# Tuning a minibinder against a DUF2147 protein

The target is a bacterial protein containing DUF2147, a domain of unknown function. The site is a loop rich in isoleucine and leucine, bordered by strands that carry lysine, arginine and tyrosine.

Target sequence: MKKIGFALGLIVAWGFLFSTAYAANPDAIVGKWLNGKQTAHVEIYQAGGKYHGKIVWLKEPVYPADDKKGMAGKQKVDRENPDASKRNQPILGLVILRDFTFVKDGLWENGMIYDPENGKDYKCKMTLESPDILNVRGFIGISLIGRTDTWTRVK

Starting binder, a helical protein of 90 residues: MSEEEKVEISYAVLDAFAARMRELIAKLKNEYGDPEMAEENEAQLEGMLELLREAIENGQYKAVAKFFEKFLNGEEVDEEEYEKIKALLQ

Co-folded model of the target and the binder:
């Protein structure tokens, strides 16, 4: 009687440990990622039980000499933001990924991606194809109508 | 359910789906100012609709229903359309 109860308790604990190790990888996307155009690094981090991402590097941190809005040589800012009070905030350090939740291994959903080039938010999901390849799909309505950008991990 | 009823339901769901997708694509162009993304999604949608119409004509009703179920899972779907898709899965 006692011997059987003890063995069952150990088996359940051991099985739970192995199952948890395989199923629980919510932090797999944490780290630094190069976007598909290779123009920015985005650092993905966990805060408040959700995942976010901020721009931490820009290939071209200043506007080019032929900038159509007269900011040649100046630091890039969030100038397309629909909120005029936010248009002076730097692109470097800008949070562009917000509020993602871990759904299952390889999948984070329910987040938003902000595009500072047009000032628009898109619904977004992220699929981890391999440890170093992240598919970031921005969409409107349902995920069918959108675009996937493939990001690669930066060491 | 008769073959004629399956065909009728399949086309009704396809047409409603296409109309909703075209509305979203129009938003990409008109509200988001992204005609390149709108063009990409229009081409993808039209290719997908051609394949789905061909599947209906070939009597592949379960494959068509499974396709809609994949893309509507976890998405906003009116209950009438969802019940039509489930009826095709019999």
């Amino acid at each position: 009687m006692k011997k059987i109860g003890f063995a069952l308790g150990l088996i359940v604990a051991w099985g739970f440990l192995f199952s948890t190790a395989y199923a629980a990888n919510p932090d797999a996307i944490v780290g630094k990622w190069l976007n598909g155009k290779q123009t920015a690094h985005v650092e993905i981090y966990q805060a408040g039980g959700k995942y976010h991402g901020k721009i931490v590097w820009l290939k071209e941190p200043v506007y080019p000499a032929d900038d159509k809005k007269g900011m040649a040589g100046k630091q890039k800012v969030d100038r397309e933001n629909p909120d005029a009070s936010k248009r002076n905030q730097p692109i470097l350090g800008l949070v562009i990924l917000r509020d993602f939740t871990f759904v299952k291994d390889g999948l984070w959903e329910n987040g938003m991606i902000y595009d500072p080039e047009n000032g628009k938010d898109y619904k977004c999901k992220m699929t981890l194809e391999s440890p170093d390849i992240l598919n970031v799909r921005g969409f409107i309505g349902i995920s069918l109508i959108g675009r996937t950008d493939t990001w690669t991990r930066v060491k | 359910m008769s073959e004629e009823e399956k065909v009728e339901i399949s086309y009704a769901v396809l047409d409603a789906f296409a109309a909703r997708m075209r509305e979203l694509i129009a938003k990409l162009k008109n509200e988001y100012g992204d005609p390149e993304m709108a063009e990409e999604n229009e081409a993808q949608l039209e290719g997908m609709l051609e394949l789905l119409r061909e599947a209906i004509e070939n009597g592949q009703y379960k494959a068509v229903a499974k396709f809609f179920e994949k893309f509507l899972n976890g998405e906003e779907v009116d209950e009438e359309e969802y019940e039509k898709i489930k009826a095709l899965l019999q």

The binder's first two helices lie against the target's greasy loop, Ile140 to Ile145, and reach its Lys120, Tyr122 and Arg147. Residues numbered above 90 always belong to the target, and every swap is in the binder. All structures and effects on binding come from computation, not from experiment.

## 1. p.Met21Leu/p.Glu76Asp

Met21, in helix 1, rests against target Ile142, Leu144 and Ile145, while Glu76, in a loop, has no steady partner. In this mutant, predicted recognition of the target is better.

Leu21 keeps Ile142 and Ile145, and Asp76 hydrogen-bonds to Ser143, including its backbone. Binder Val77 now packs against Leu144, and binder Asp34 trades its Arg147 salt bridge for a hydrogen bond to Tyr122. A better-seated binder loop may explain the gain, though neither swap is tested alone. Both are carried forward.

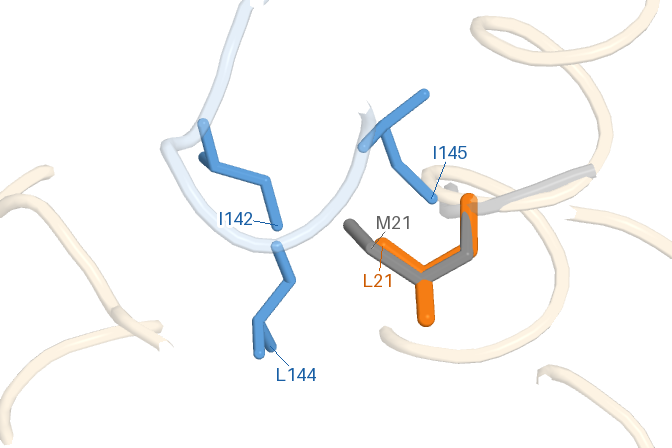
The p.Met21Leu swap, with the old side chain gray, the new one orange, and target Ile142, Leu144 and Ile145 blue. Throughout, dashed lines are the polar contacts of just the one model drawn; only those that persist from model to model count as bonds in the text.

## 2. p.Phe71Ile/p.Asp78Ser

Phe71, in helix 3, makes no lasting target contact; loop residue Asp78 forms a salt bridge with Lys125. We'd expect this mutant to bind more weakly than the best design so far.

Ile71 reaches Leu144, but the bridge is gone, and binder Asp76 and Val77 lose their bonds to the target's backbone. Asp78 may help hold that whole loop in place.

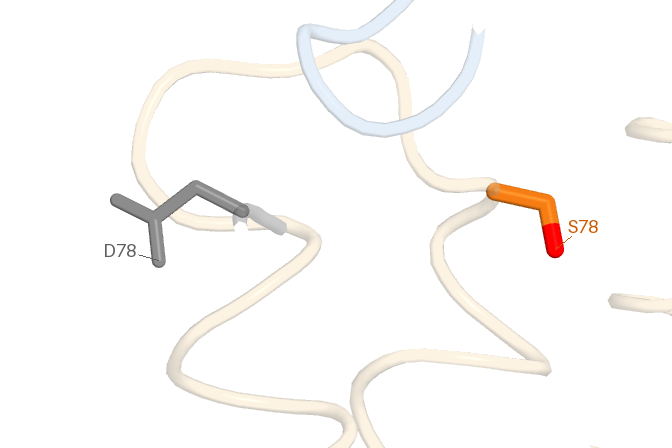
The p.Asp78Ser swap, with the old binder laid onto the new pose.

## 3. p.Leu28Ile/p.Phe71Ile

Leu28, in helix 1, lies against target Ile140 and Ile145, and Phe71 has no regular partner. The predicted verdict: a setback.

Ile28 keeps only Ile140, and Ile71 merely grazes Ile142 and Leu144. Since mutant 2 also carries Ile71, losing the aromatic ring may matter, but the contacts don't settle it.

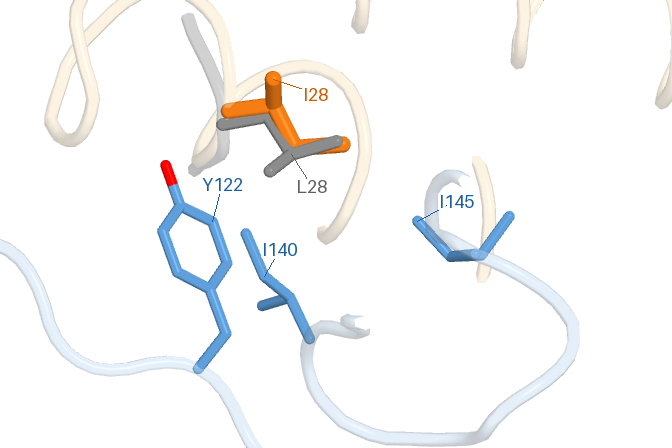
The p.Leu28Ile swap beside target Tyr122, Ile140 and Ile145.

## 4. p.Met48Ile/p.Asp78Ser

Met48, in helix 2, touches target Leu144, and Asp78 pairs with Lys125. Following these swaps, the target is predicted to be bound less well than by the best design so far.

Ile48 still meets Leu144, but Ser78 only brushes the target and binder Val77 stops packing against Leu144. A neutral serine cannot replace a charge pair, which is a likely cost.

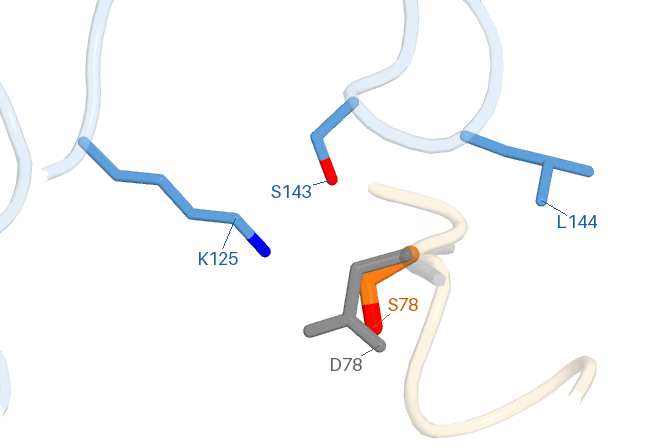
The p.Asp78Ser swap with target Lys125, Ser143 and Leu144.

## 5. p.Phe17Glu/p.Glu79Gly

Phe17, in helix 1, sits against target Leu144; Glu79, in helix 4, lies along Arg137 and forms a salt bridge with it. In this mutant, modelled recognition is far poorer.

Neither new residue holds the target, and binder Glu40 loses its bridge to Arg147. Either swap could hurt: one puts a charge where a hydrophobic ring was, and the other removes a charge pair and may loosen the helix.

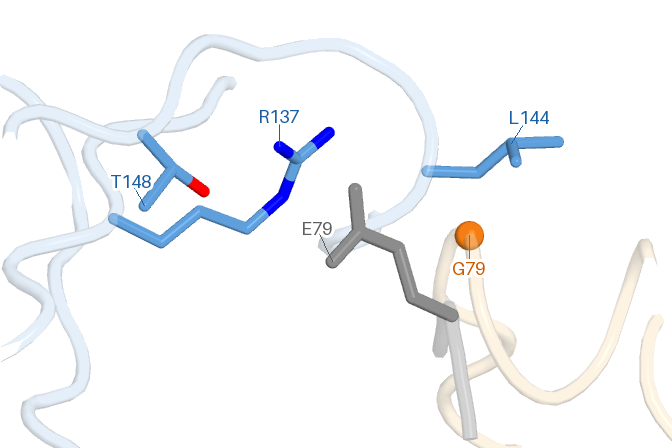
The p.Glu79Gly swap with target Arg137, Leu144 and Thr148.

## 6. p.Leu28Ile/p.Met48Gln

Leu28 contacts target Ile140 and Ile145, and Met48 contacts Leu144. We'd expect binding to be much weaker than that of the best design so far.

Ile28 keeps its partners, but Gln48 leaves Leu144 and only skims the target's Gly9 and Leu10. The binder shifts, and its Asp76 lets go of Ser143. A polar amide is probably a poor neighbour for Leu144.

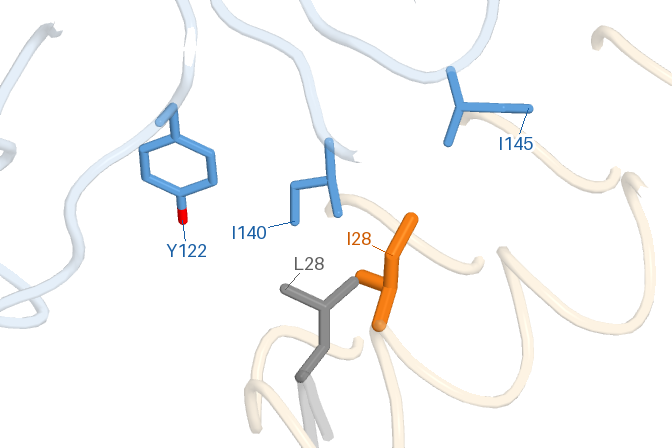
The p.Leu28Ile swap among target Tyr122, Ile140 and Ile145.

## 7. p.Met48Tyr/p.Asp76Glu

Met48 leans on target Leu144, while Asp76 hydrogen-bonds to Ser143. In summary, a computed setback.

Tyr48 and Glu76 preserve those contacts, yet binder Val77 loses its backbone bond to Leu144 and binder Glu79 no longer packs against Arg137. The larger side chains may nudge their neighbours out of position.

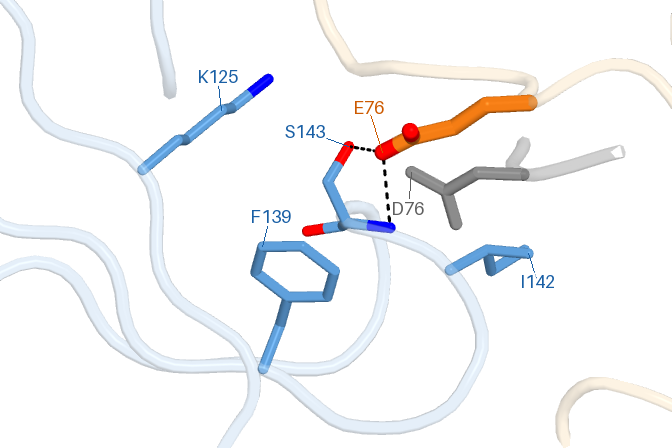
The p.Asp76Glu swap with target Lys125, Phe139, Ile142 and Ser143.

## 8. p.Ile25Arg/p.Asp76Gln

Ile25, in helix 1, presses on target Ile145, and Asp76 bonds to Ser143. After these swaps, the target is expected to be bound far worse than by the best design so far.

No reliable arrangement of the complex emerges, so new contacts cannot be read. One plausible cause is the cost of burying arginine's charge against the greasy loop.

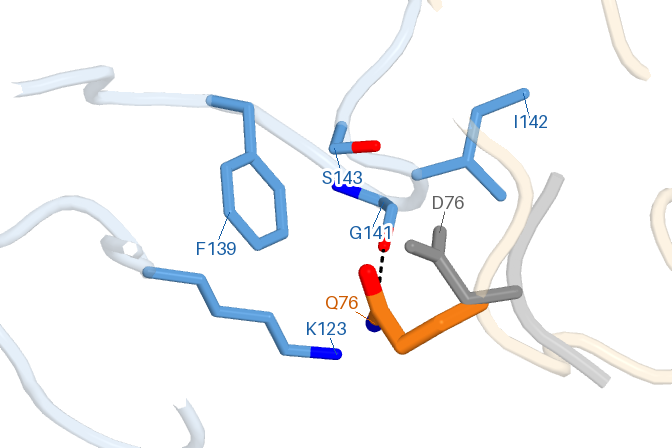
The p.Asp76Gln swap with target Lys123, Phe139, Gly141, Ile142 and Ser143.

## 9. p.Glu36Asp/p.Asp76Ala

Glu36, in helix 2, hardly reaches target Arg147; Asp76 engages Ser143. Here, predicted recognition of the target is poorer.

Asp36 remains just as peripheral. Ala76 has no stable contact, the binder moves, and its Val77 comes away from Leu144. A methyl side chain cannot accept hydrogen bonds, which probably leaves the binder loop unanchored.

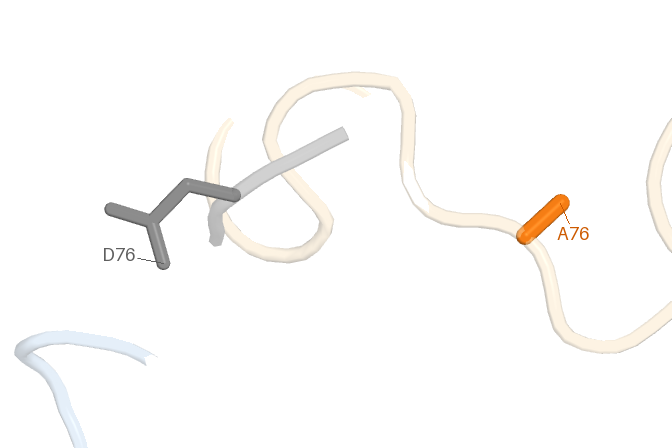
The p.Asp76Ala swap, with the earlier binder superimposed on the new pose.

## 10. p.Ser10Phe/p.Leu28Ile

Ser10, in helix 1, has no steady target contact, and Leu28 touches Ile140 and Ile145. We'd expect binding on par with the best design so far, which stays unchanged.

Phe10 finds no partner, and Ile28 retains only Ile140. Isoleucine thus seems tolerable here, suggesting that the accompanying swaps weigh more in mutants 3 and 6.

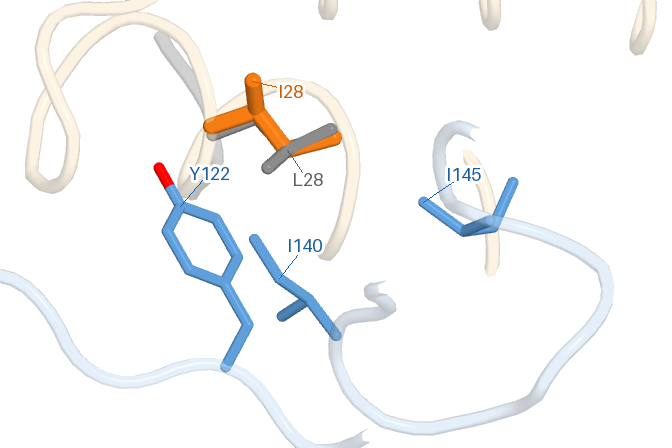
The p.Leu28Ile swap next to target Tyr122, Ile140 and Ile145.

## 11. p.Tyr32Ile/p.Asp76Leu

Tyr32, in helix 1, nestles against target Lys120, Tyr122 and Ile140; Asp76 holds Ser143. The predicted verdict: a large setback.

Ile32 keeps those neighbours and gains a backbone hydrogen bond to Lys120 as binder Glu31 loses its own. Leu76 settles on Ile142 instead of Ser143, and binder Val77 releases Leu144. Added greasy contact apparently cannot replace the loop's hydrogen bonds, though losing the tyrosine ring may also count.

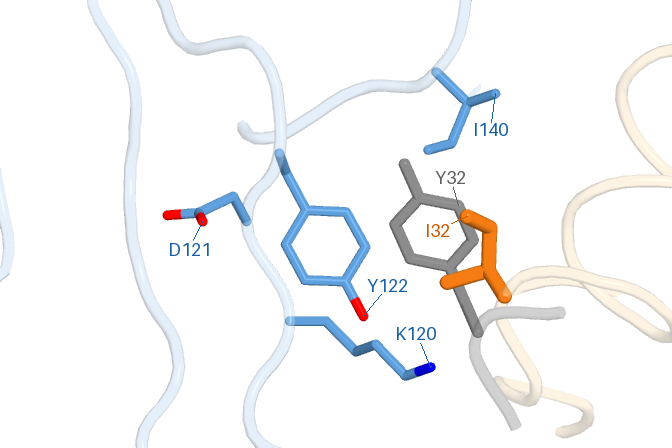
The p.Tyr32Ile swap with target Lys120, Asp121, Tyr122 and Ile140.

## 12. p.Glu31Ala/p.Asp78Pro

Glu31, in helix 1, bonds through its backbone to target Lys120, and Asp78 pairs with Lys125. Following these swaps, the target is predicted to be held less well than by the best design so far.

Ala31 scarcely meets Lys120, Pro78 has no steady partner, and binder Asp76 loses its bond to the Ser143 backbone. As with serine, the missing charge at position 78 is a likely cause, and proline may also constrain the loop.

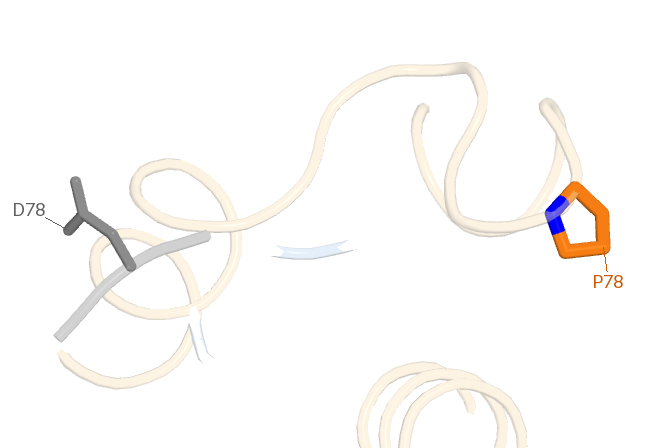
The p.Asp78Pro swap, with the old binder overlaid on the new pose.

## 13. p.Glu8Lys/p.Asp34Asn

Glu8, in helix 1, has no lasting target contact; Asp34, in the loop after that helix, hydrogen-bonds to Tyr122. In this mutant, computed recognition is better, and both swaps are carried forward.

Lys8 also lacks a partner, and Asn34 only grazes Tyr122 and Arg147, so the contacts don't explain the gain. Both swaps make a very acidic binder less negative, which might ease repulsion within it.

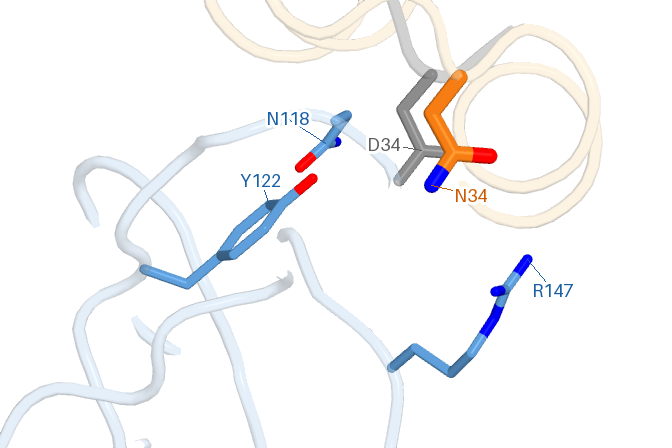
The p.Asp34Asn swap with target Asn118, Tyr122 and Arg147.

## 14. p.Asn41Gln/p.Glu81Leu

Asn41, in helix 2, touches target Ile145 and hydrogen-bonds to the Gly146 backbone; Glu81, in helix 4, has no regular partner. We'd expect much weaker binding than for the best design so far, now mutant 13.

Gln41 keeps the same contacts and Leu81 makes none, but the binder shifts. Its Tyr32 loses a backbone bond to Asn118, and its Asp76 no longer bonds to Ser143. Accommodating the longer amide may displace the binder, although Leu81 could contribute.

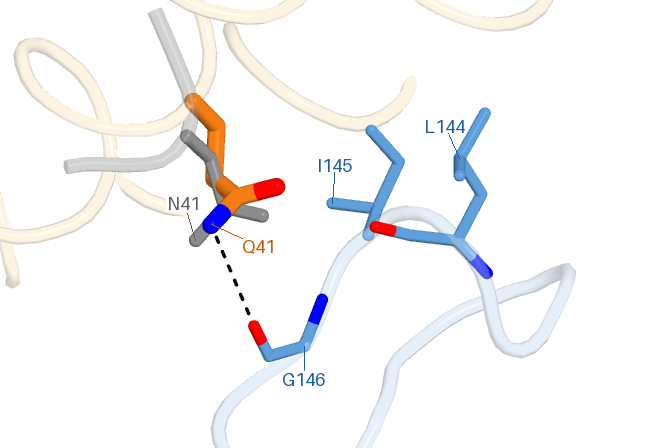
The p.Asn41Gln swap with target Leu144, Ile145 and Gly146.

## 15. p.Leu28Tyr/p.Glu79Asn

Leu28 rests on target Ile140 and Ile145, and Glu79 pairs with Arg137. In summary, a large predicted setback.

Tyr28 adds contact with Tyr122 and hydrogen bonds to the backbone of Ile140 and Ile145. However, Asn79 abandons Arg137, and binder Glu31 loses its bond to Lys120. The missing salt bridge, as in mutant 5, or crowding by the ring may outweigh the new contacts.

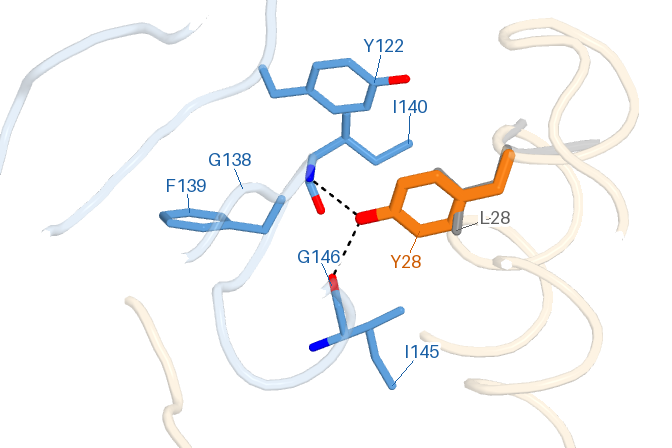
The p.Leu28Tyr swap with target residues including Tyr122, Ile140 and Ile145.

## What this target wants

The overall best is mutant 13, which carries p.Glu8Lys/p.Met21Leu/p.Asp34Asn/p.Glu76Asp. It is predicted to bind far better than the start, and its interface is modelled with confidence.

Final sequence: MSEEEKVKISYAVLDAFAARLRELIAKLKNEYGNPEMAEENEAQLEGMLELLREAIENGQYKAVAKFFEKFLNGEDVDEEEYEKIKALLQ

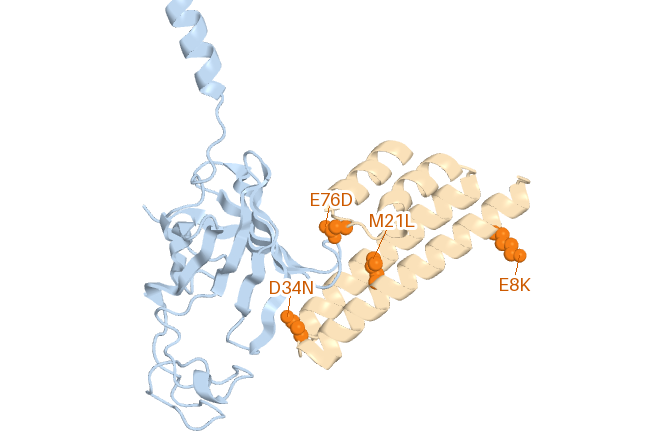
The final complex, with the target pale blue, the binder pale orange, and side chains that differ from the start as orange spheres.

The predictions favor a hydrophobic cradle for the target's Ile140 to Ile145 loop, built from binder Phe17, Leu21, Leu24, Ile25, Leu28 and Met48. Binder Tyr32 and Met37 extend this surface to Tyr122, and isoleucine appears acceptable at position 28.

Around the cradle, they favor short polar side chains that meet the target's backbone: Asn41 at Gly146 and Asp76 at Ser143, with Val77 pairing backbone to backbone with Leu144. Acidic residues at binder positions 40, 78 and 79 match Arg147, Lys125 and Arg137, respectively. Position 34 needs no charge, and its salt bridge to Arg147 returns in many mutants without a predicted gain.

Because the swaps come in pairs, the cautions are inferences. The predictions favor keeping charged and amide side chains out of the cradle, leaving the acids at 78 and 79 in place, and avoiding longer side chains at 41 and 76 or any change that pulls the binder's loop away from Ser143 and Leu144.